# Designing a minibinder against a Chloroflexota NTF2 family protein

The target is a nuclear transport factor 2 (NTF2) family protein from Chloroflexota, or possibly one domain of it. The site spans helices, strands and loops, with many polar and charged residues. The binder has 82 residues, forming three helices and a short tail.

Target sequence: MTQTESVVQELLALDQERLQAMADNDVDTLNRILSDDLSYVHTSAAVDTKESFTSGIASGRLNYESIVSSNTAVRLYGDDTALVTGNADVRVNGNEFSLQFTDVYIKKDAGWQLVSWHATRLP

Starting binder: SELAEMVFRLRRELASLKRQVRKYRKLAEESGDPEAERILRILERMKEVLQQILRAVEKAAVEEAEENGDEEGLEELLGAAA

This is the structural model for those sequences.
Amino acid sequence: MTQTESVVQELLALDQERLQAMADNDVDTLNRILSDDLSYVHTSAAVDTKESFTSGIASGRLNYESIVSSNTAVRLYGDDTALVTGNADVRVNGNEFSLQFTDVYIKKDAGWQLVSWHATRLP
Amino acid sequence: SELAEMVFRLRRELASLKRQVRKYRKLAEESGDPEAERILRILERMKEVLQQILRAVEKAAVEEAEENGDEEGLEELLGAAA
Repeated sequence: MTQTESVVQELLALDQERLQAMADNDVDTLNRILSDDLSYVHTSAAVDTKESFTSGIASGRLNYESIVSSNTAVRLYGDDTALVTGNADVRVNGNEFSLQFTDVYIKKDAGWQLVSWHATRLP
Repeated sequence: SELAEMVFRLRRELASLKRQVRKYRKLAEESGDPEAERILRILERMKEVLQQILRAVEKAAVEEAEENGDEEGLEELLGAAA
């Protein structure tokens, strides 16, 4: 596996781990993956910070029963910037729908971290 | 409303239960203890049941808010999603 293929697989696995942590209320994993300057833009256009998002998960304000991505792809820009794009089927707070997303990851000293999630609801 | 209050309470309880599931999953994996595994399976079943109850109450609460034209209530119930 090439170095580029290895980084792509690492980012795909990391994004899957983040989504599963949301469903599992695994705040420790979220704190590791989410950047302190995260902007999380929901399909409703509401915006969470790392702190409000993780608090929402911990309290049950954001109750993800499931969030499962598909058609995921990674684009690398230089050595420290990556986009993960795809679709997700979501059941959250009793609402079930599909979305299209773009994640931005930045490589920090401790590893890749999510700095941006932006989603649009699909019909 | 009483349905909306029930939804918020059940969501808090489910969050707590998810944390317990994760705690016992880690314990079972690290220790291999059959009792930890048994407790994990019970907690996972409880989580599934609570989620089913929550789905039903959420549906009822949303329908009530829609029938009453309660836009603020709908926003609170559905929240910022995904």

All structures and outcomes here are computed predictions, unverified by experiment.

At the start, the binder's first helix hydrogen-bonds to the target's backbone: R11 to N93, K18 to A23 and Y64, and R19 to A58. Binder R22 and R55 form salt bridges with target D26 and E65 respectively, and the terminal A82 rests against target V90 and F97. Each mutant is made from, and compared with, the best design so far, called the working design.

## R11->Y, R25->H and R55->Q

The mutant carrying R11->Y, R25->H and R55->Q is predicted to engage the target less strongly than the working design does. Binder Y11 keeps the bond to target N93 and adds packing against N63, while position 25 stays out of steady contact. On the second helix, Q55 reduces the salt bridge with target E65 to a hydrogen bond. That may be the cost, although binder E58 gains a bridge to target R91.

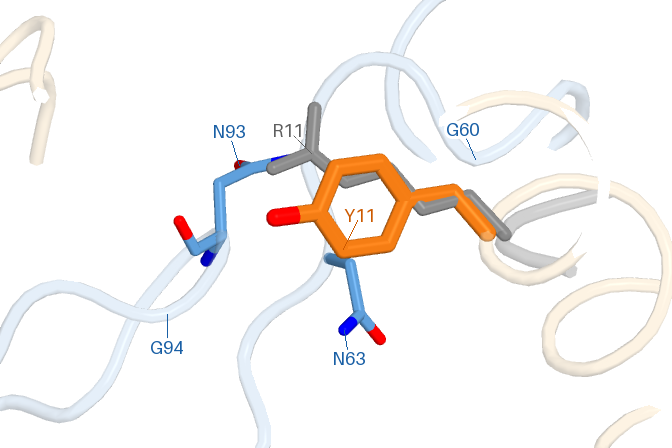
R11->Y near target N63 and N93, with the old side chain gray, the new one orange and target residues blue. Only one of the repeated predictions is pictured each time, with dashes for its possible hydrogen bonds; a bond that most other predictions lack is treated as absent in the text.

## K18->N, A81->E and A82->M

The short version for K18->N, A81->E and A82->M: likely worse binding. The shorter N18 reaches target N25 but loses lysine's bonds to A23, N63 and Y64. In the tail, E81 meets target H42, and M82 settles among hydrophobic target residues including I67, V90 and W117. This packing apparently cannot offset the other changes.

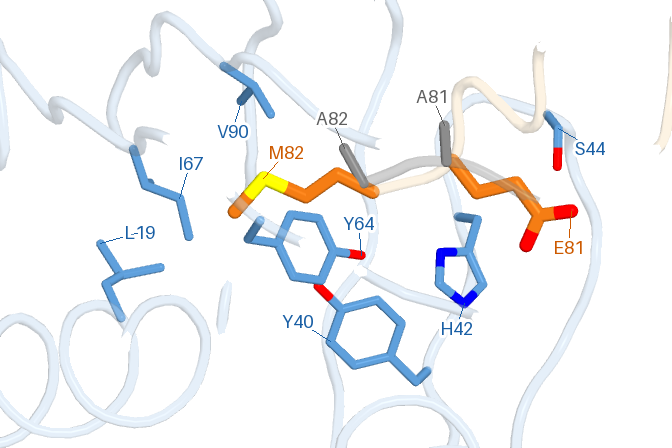
A82->M and A81->E with target H42, Y64, I67 and V90.

## E44->A and V62->F

As for E44->A and V62->F, the modelled binder holds the target more tightly. Both lie on the second helix, where neither original residue makes steady contact. A44 still makes none, but F62 reaches target G94, and binder L78 gains packing against target N95. Glycine leaves its backbone accessible to a flat ring, making F62 the likelier contributor. Both mutations enter the working design.

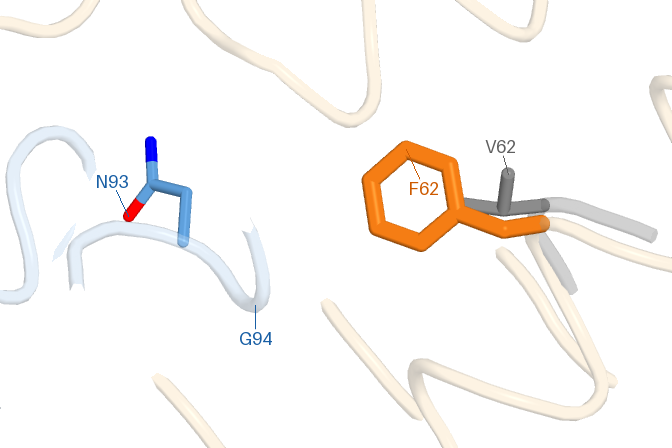
V62->F beside target N93 and G94.

## L14->T, K18->H and L78->T

With L14->T, K18->H and L78->T, the binder's predicted hold on the target loosens. H18 still lies against target D24 and N25 but lacks lysine's hydrogen bonds. On the third helix, T78 gives up a backbone bond to target N93 and packing against N95. Either loss could matter, whereas position 14 only grazes target N63 before and after.

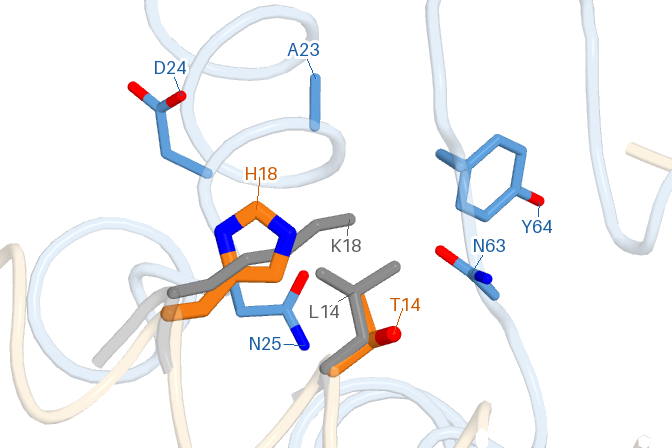
K18->H and L14->T near target D24, N25 and N63.

## F62->L, A80->Q and A81->K

Given F62->L, A80->Q and A81->K, the mutant is expected to fall short of the working design in binding. Q80 gains contacts with target H42, S44 and A46, and position 81 shifts from target V92 to F97. However, L62 hardly reaches target G94, which suggests that leucine is a poor substitute for the ring.

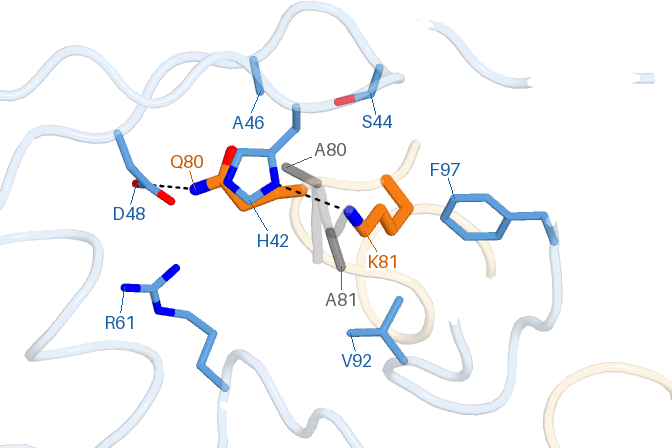
A81->K and A80->Q among target H42, S44, A46, V92 and F97.

## R11->Y and L78->N

Once R11->Y and L78->N are introduced, the binder is predicted to bind more loosely. Y11 retains the bond to target N93 and adds packing against G60 and N63. N78, like threonine earlier, loses its grip on target N93 and N95, so small polar residues seem ill suited there.

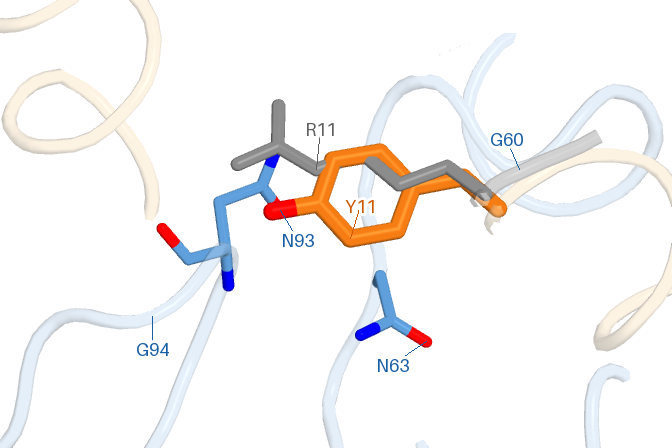
R11->Y with target G60, N63, N93 and G94.

## A15->S and K18->L

The mutant with A15->S and K18->L is computed to engage the target far less strongly than the working design does. Its placement is too uncertain to read contacts from. Binder A15 only skims the target, whereas K18 donates hydrogen bonds that leucine's side chain cannot, a plausible but unproven cause.

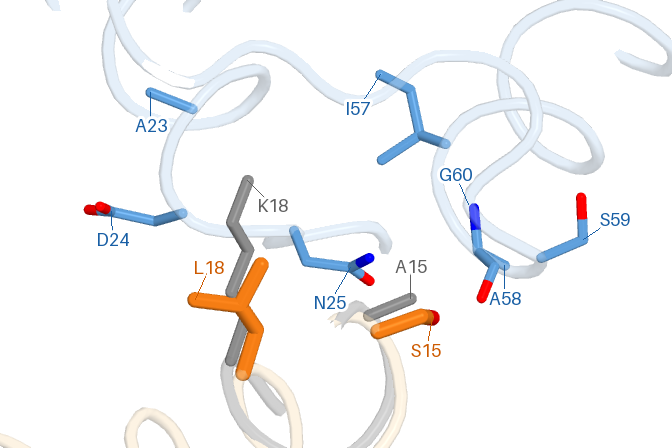
K18->L and A15->S, laid onto the earlier design's pose, near target A23, N25 and A58.

## Q20->A, R22->V and G79->D

In short, Q20->A, R22->V and G79->D give better predicted binding. V22 gives up arginine's salt bridges to target D26 and D28 and rests against D24 and D26, while binder R25 now pairs with target D24. In the tail, D79 turns a glancing contact with target R61 into a salt bridge. Position 20 has no steady partner either way. The new pairings may outweigh the old, and all three mutations are carried forward.

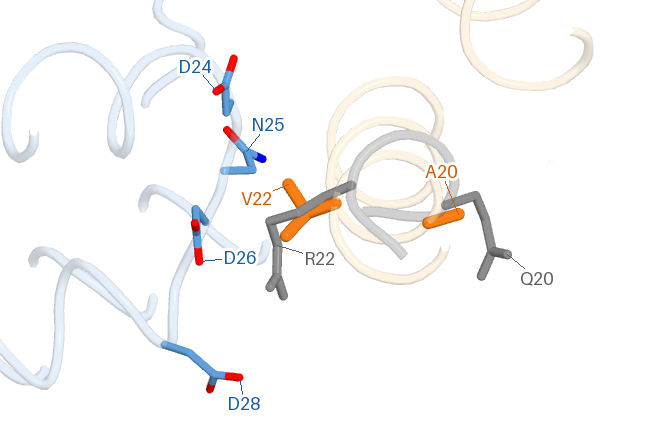
R22->V and Q20->A with target D24, D26 and D28.

## R19->Q, E71->D and E75->R

Regarding R19->Q, E71->D and E75->R, predicted binding is about the same as for the working design, which stays unchanged. Q19 loses packing against target A58 but preserves the bond to its backbone, so that bond appears not to need a charge. Binder positions 71 and 75 make no lasting contact before or after.

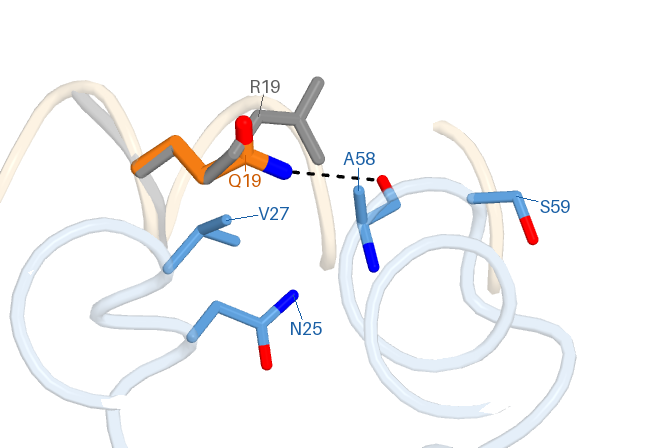
R19->Q near target N25, V27, A58 and S59.

## Q51->E and E58->L

With Q51->E and E58->L, the modelled hold on the target loosens. Position 51 loses contact with target E65, perhaps because the two glutamates repel. Position 58 remains at the fringe of target N93 and G94, yet binder F62, L78 and D79 lose their respective interactions with target G94, N95 and R61.

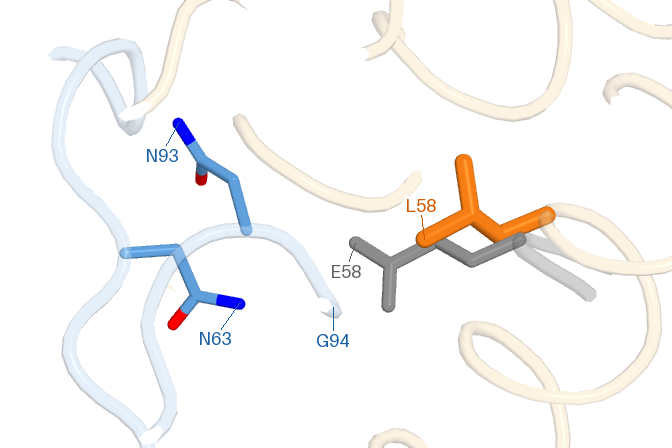
E58->L beside target N63, N93 and G94.

## R11->L, L77->P and A82->M

Given R11->L, L77->P and A82->M, binding is expected to fall short of the working design's. L11 touches target N63 but loses the bond to N93. P77 loses a faint contact with target N93 and may distort the third helix. M82 again finds the target's hydrophobic pocket, but binder F62 loses its packing and D79 its salt bridge.

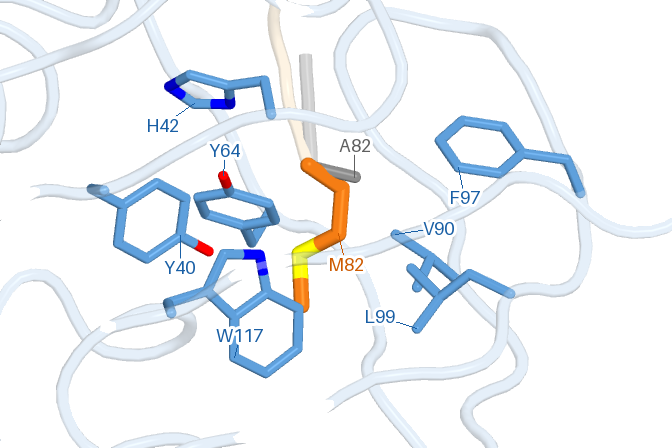
A82->M among target Y64, V90, L99 and W117.

## E66->R, A80->V and A82->L

Once E66->R, A80->V and A82->L are introduced, the binder is predicted to bind more tightly. The tail rearranges: V80 trades a backbone bond to target S44 for packing against H42 and L62. Residue 82 leaves its partners around target Y64 and W117 and bonds through its backbone to R121, while the backbone of binder A81 bonds to target N95 and R121. Position 66 has no steady contact in either form, so the tail is the likelier source of the gain. All three mutations join the working design.

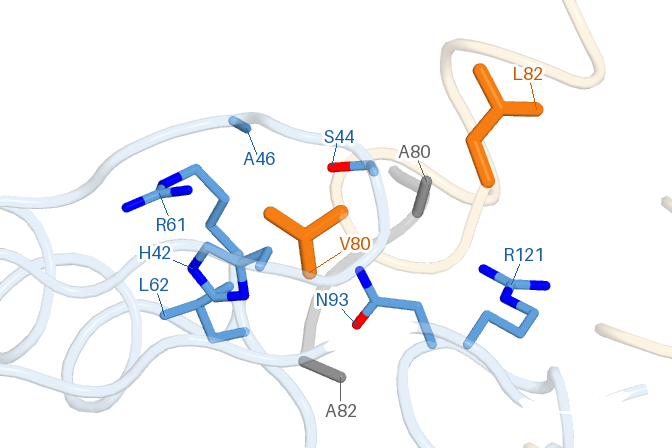
A82->L and A80->V near target H42, L62 and R121, with the old binder laid onto the new pose.

## E58->G and L77->Q

The mutant with E58->G and L77->Q is predicted to engage the target less strongly than the working design does. Both positions lose only marginal contacts around target N93, but binder F62 and L78 also disengage. The original residues may help position these neighbours, and glycine may destabilize the second helix.

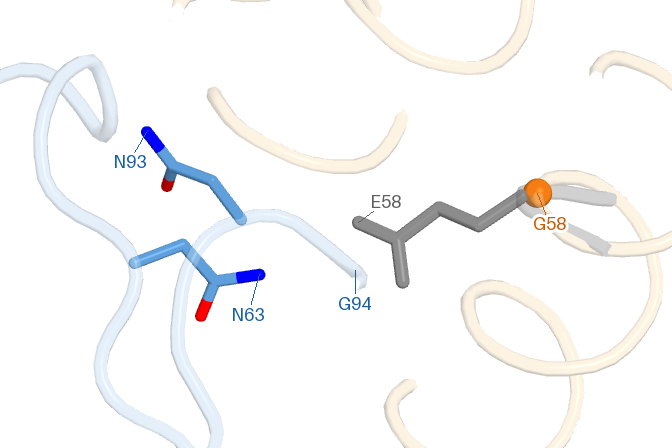
E58->G near target N63, N93 and G94.

## E58->L and V80->Y

The short version for E58->L and V80->Y: far worse predicted binding. Y80 bonds through its backbone to target S44 but loses valine's packing against H42 and L62, perhaps because the ring is too bulky. L58 remains peripheral, and as in the other position 58 mutants, binder F62 and L78 lose their packing.

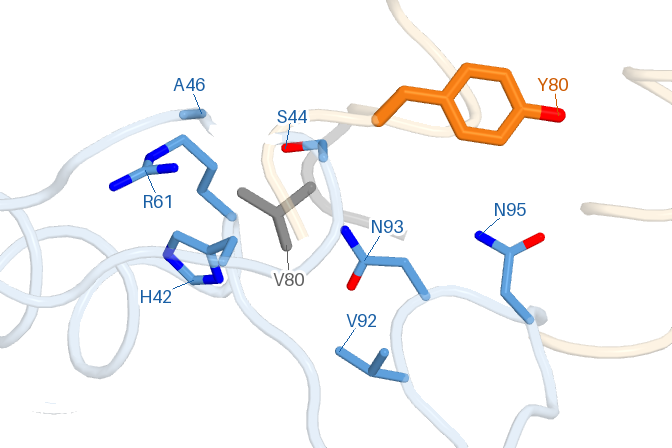
V80->Y with target H42, S44, A46 and R61.

## F62->L and A81->R

As for F62->L and A81->R, the modelled binder holds the target more loosely. L62 again only brushes target G94. R81 leaves target V92, N95 and R121 for a salt bridge with D48, which also places it near the like-charged R61. Binder V80 loses its packing too, suggesting that the new bridge comes at the expense of the tail's fit.

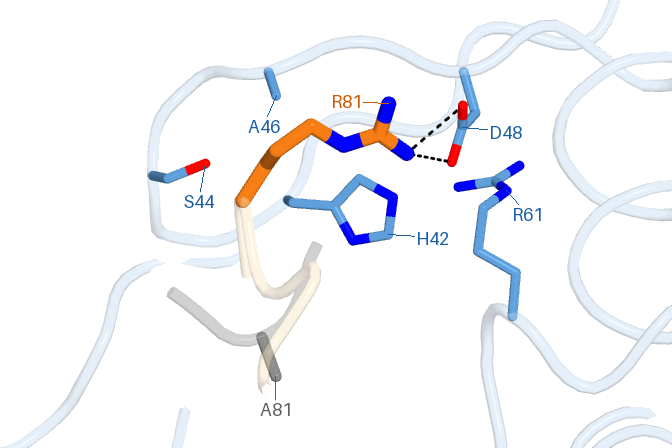
A81->R near target S44, D48 and R61, with the old binder laid onto the new pose.

## R12->K, K18->I and L77->F

With R12->K, K18->I and L77->F, the predicted hold loosens greatly. K12 and F77 lose faint contacts, and I18 retains only packing against target N25. The binder shifts, and its R11 and R19 lose their bonds to the target's backbone, consistent with K18 anchoring the first helix.

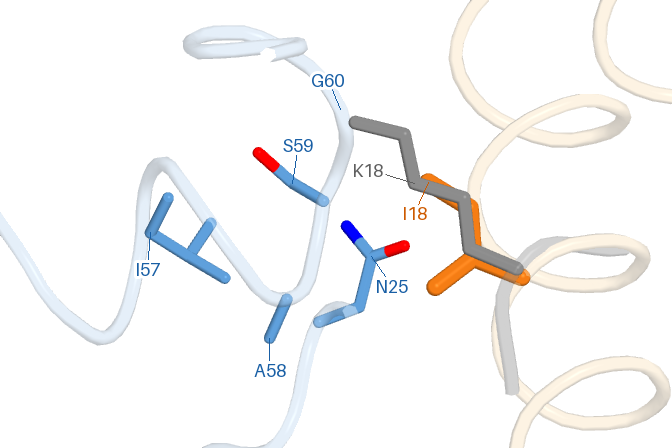
K18->I near target N25, A58 and S59, with the old binder laid onto the new pose.

## The final design and what the target favors

The best design combines Q20->A, R22->V, E44->A, V62->F, E66->R, G79->D, A80->V and A82->L. It is predicted to bind far better than the start, with a confidently modelled interface.

Final binder: SELAEMVFRLRRELASLKRAVVKYRKLAEESGDPEAERILRILARMKEVLQQILRAVEKAAFEEARENGDEEGLEELLDVAL

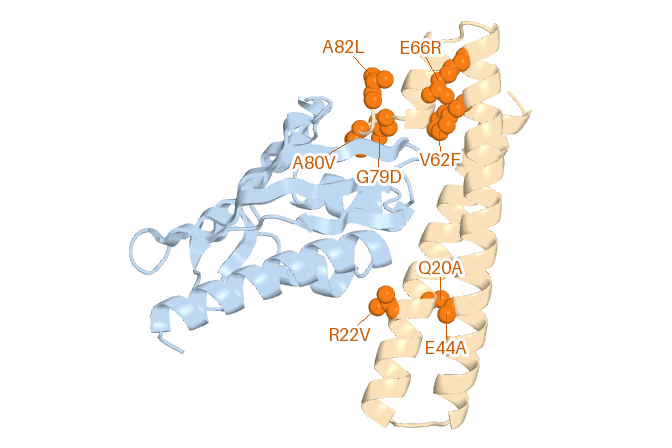
The final complex, with the target pale blue, the binder pale orange and side chains that differ from the start as orange spheres.

Because the mutations come in groups, preferences at single positions are inferences. On the binder's first helix, the predictions favor long hydrogen-bond donors that reach the target's backbone: K18 above all, R11, and arginine or glutamine at 19. Beside them, V22, R25 and K26 offer compact packing and positive charge to target D24 and D26.

Further along the binder, they favor R55 opposite target E65, an aromatic F62 against target G94, and a hydrophobic L78 against target N95. Binder E58 and L77 seem worth keeping despite their slight contacts. The tail does best with an acidic D79 facing target R61, a compact V80 against target H42 and L62, and a small A81 followed by L82, both offering their backbones to target R121.

The predictions argue against replacing binder K18, especially with aliphatic residues, and against leucine at 62, small polar residues at 78, and long or bulky side chains at 80 and 81. Added packing, as from tyrosine at 11 or methionine at 82, does not appear to repay contacts lost elsewhere.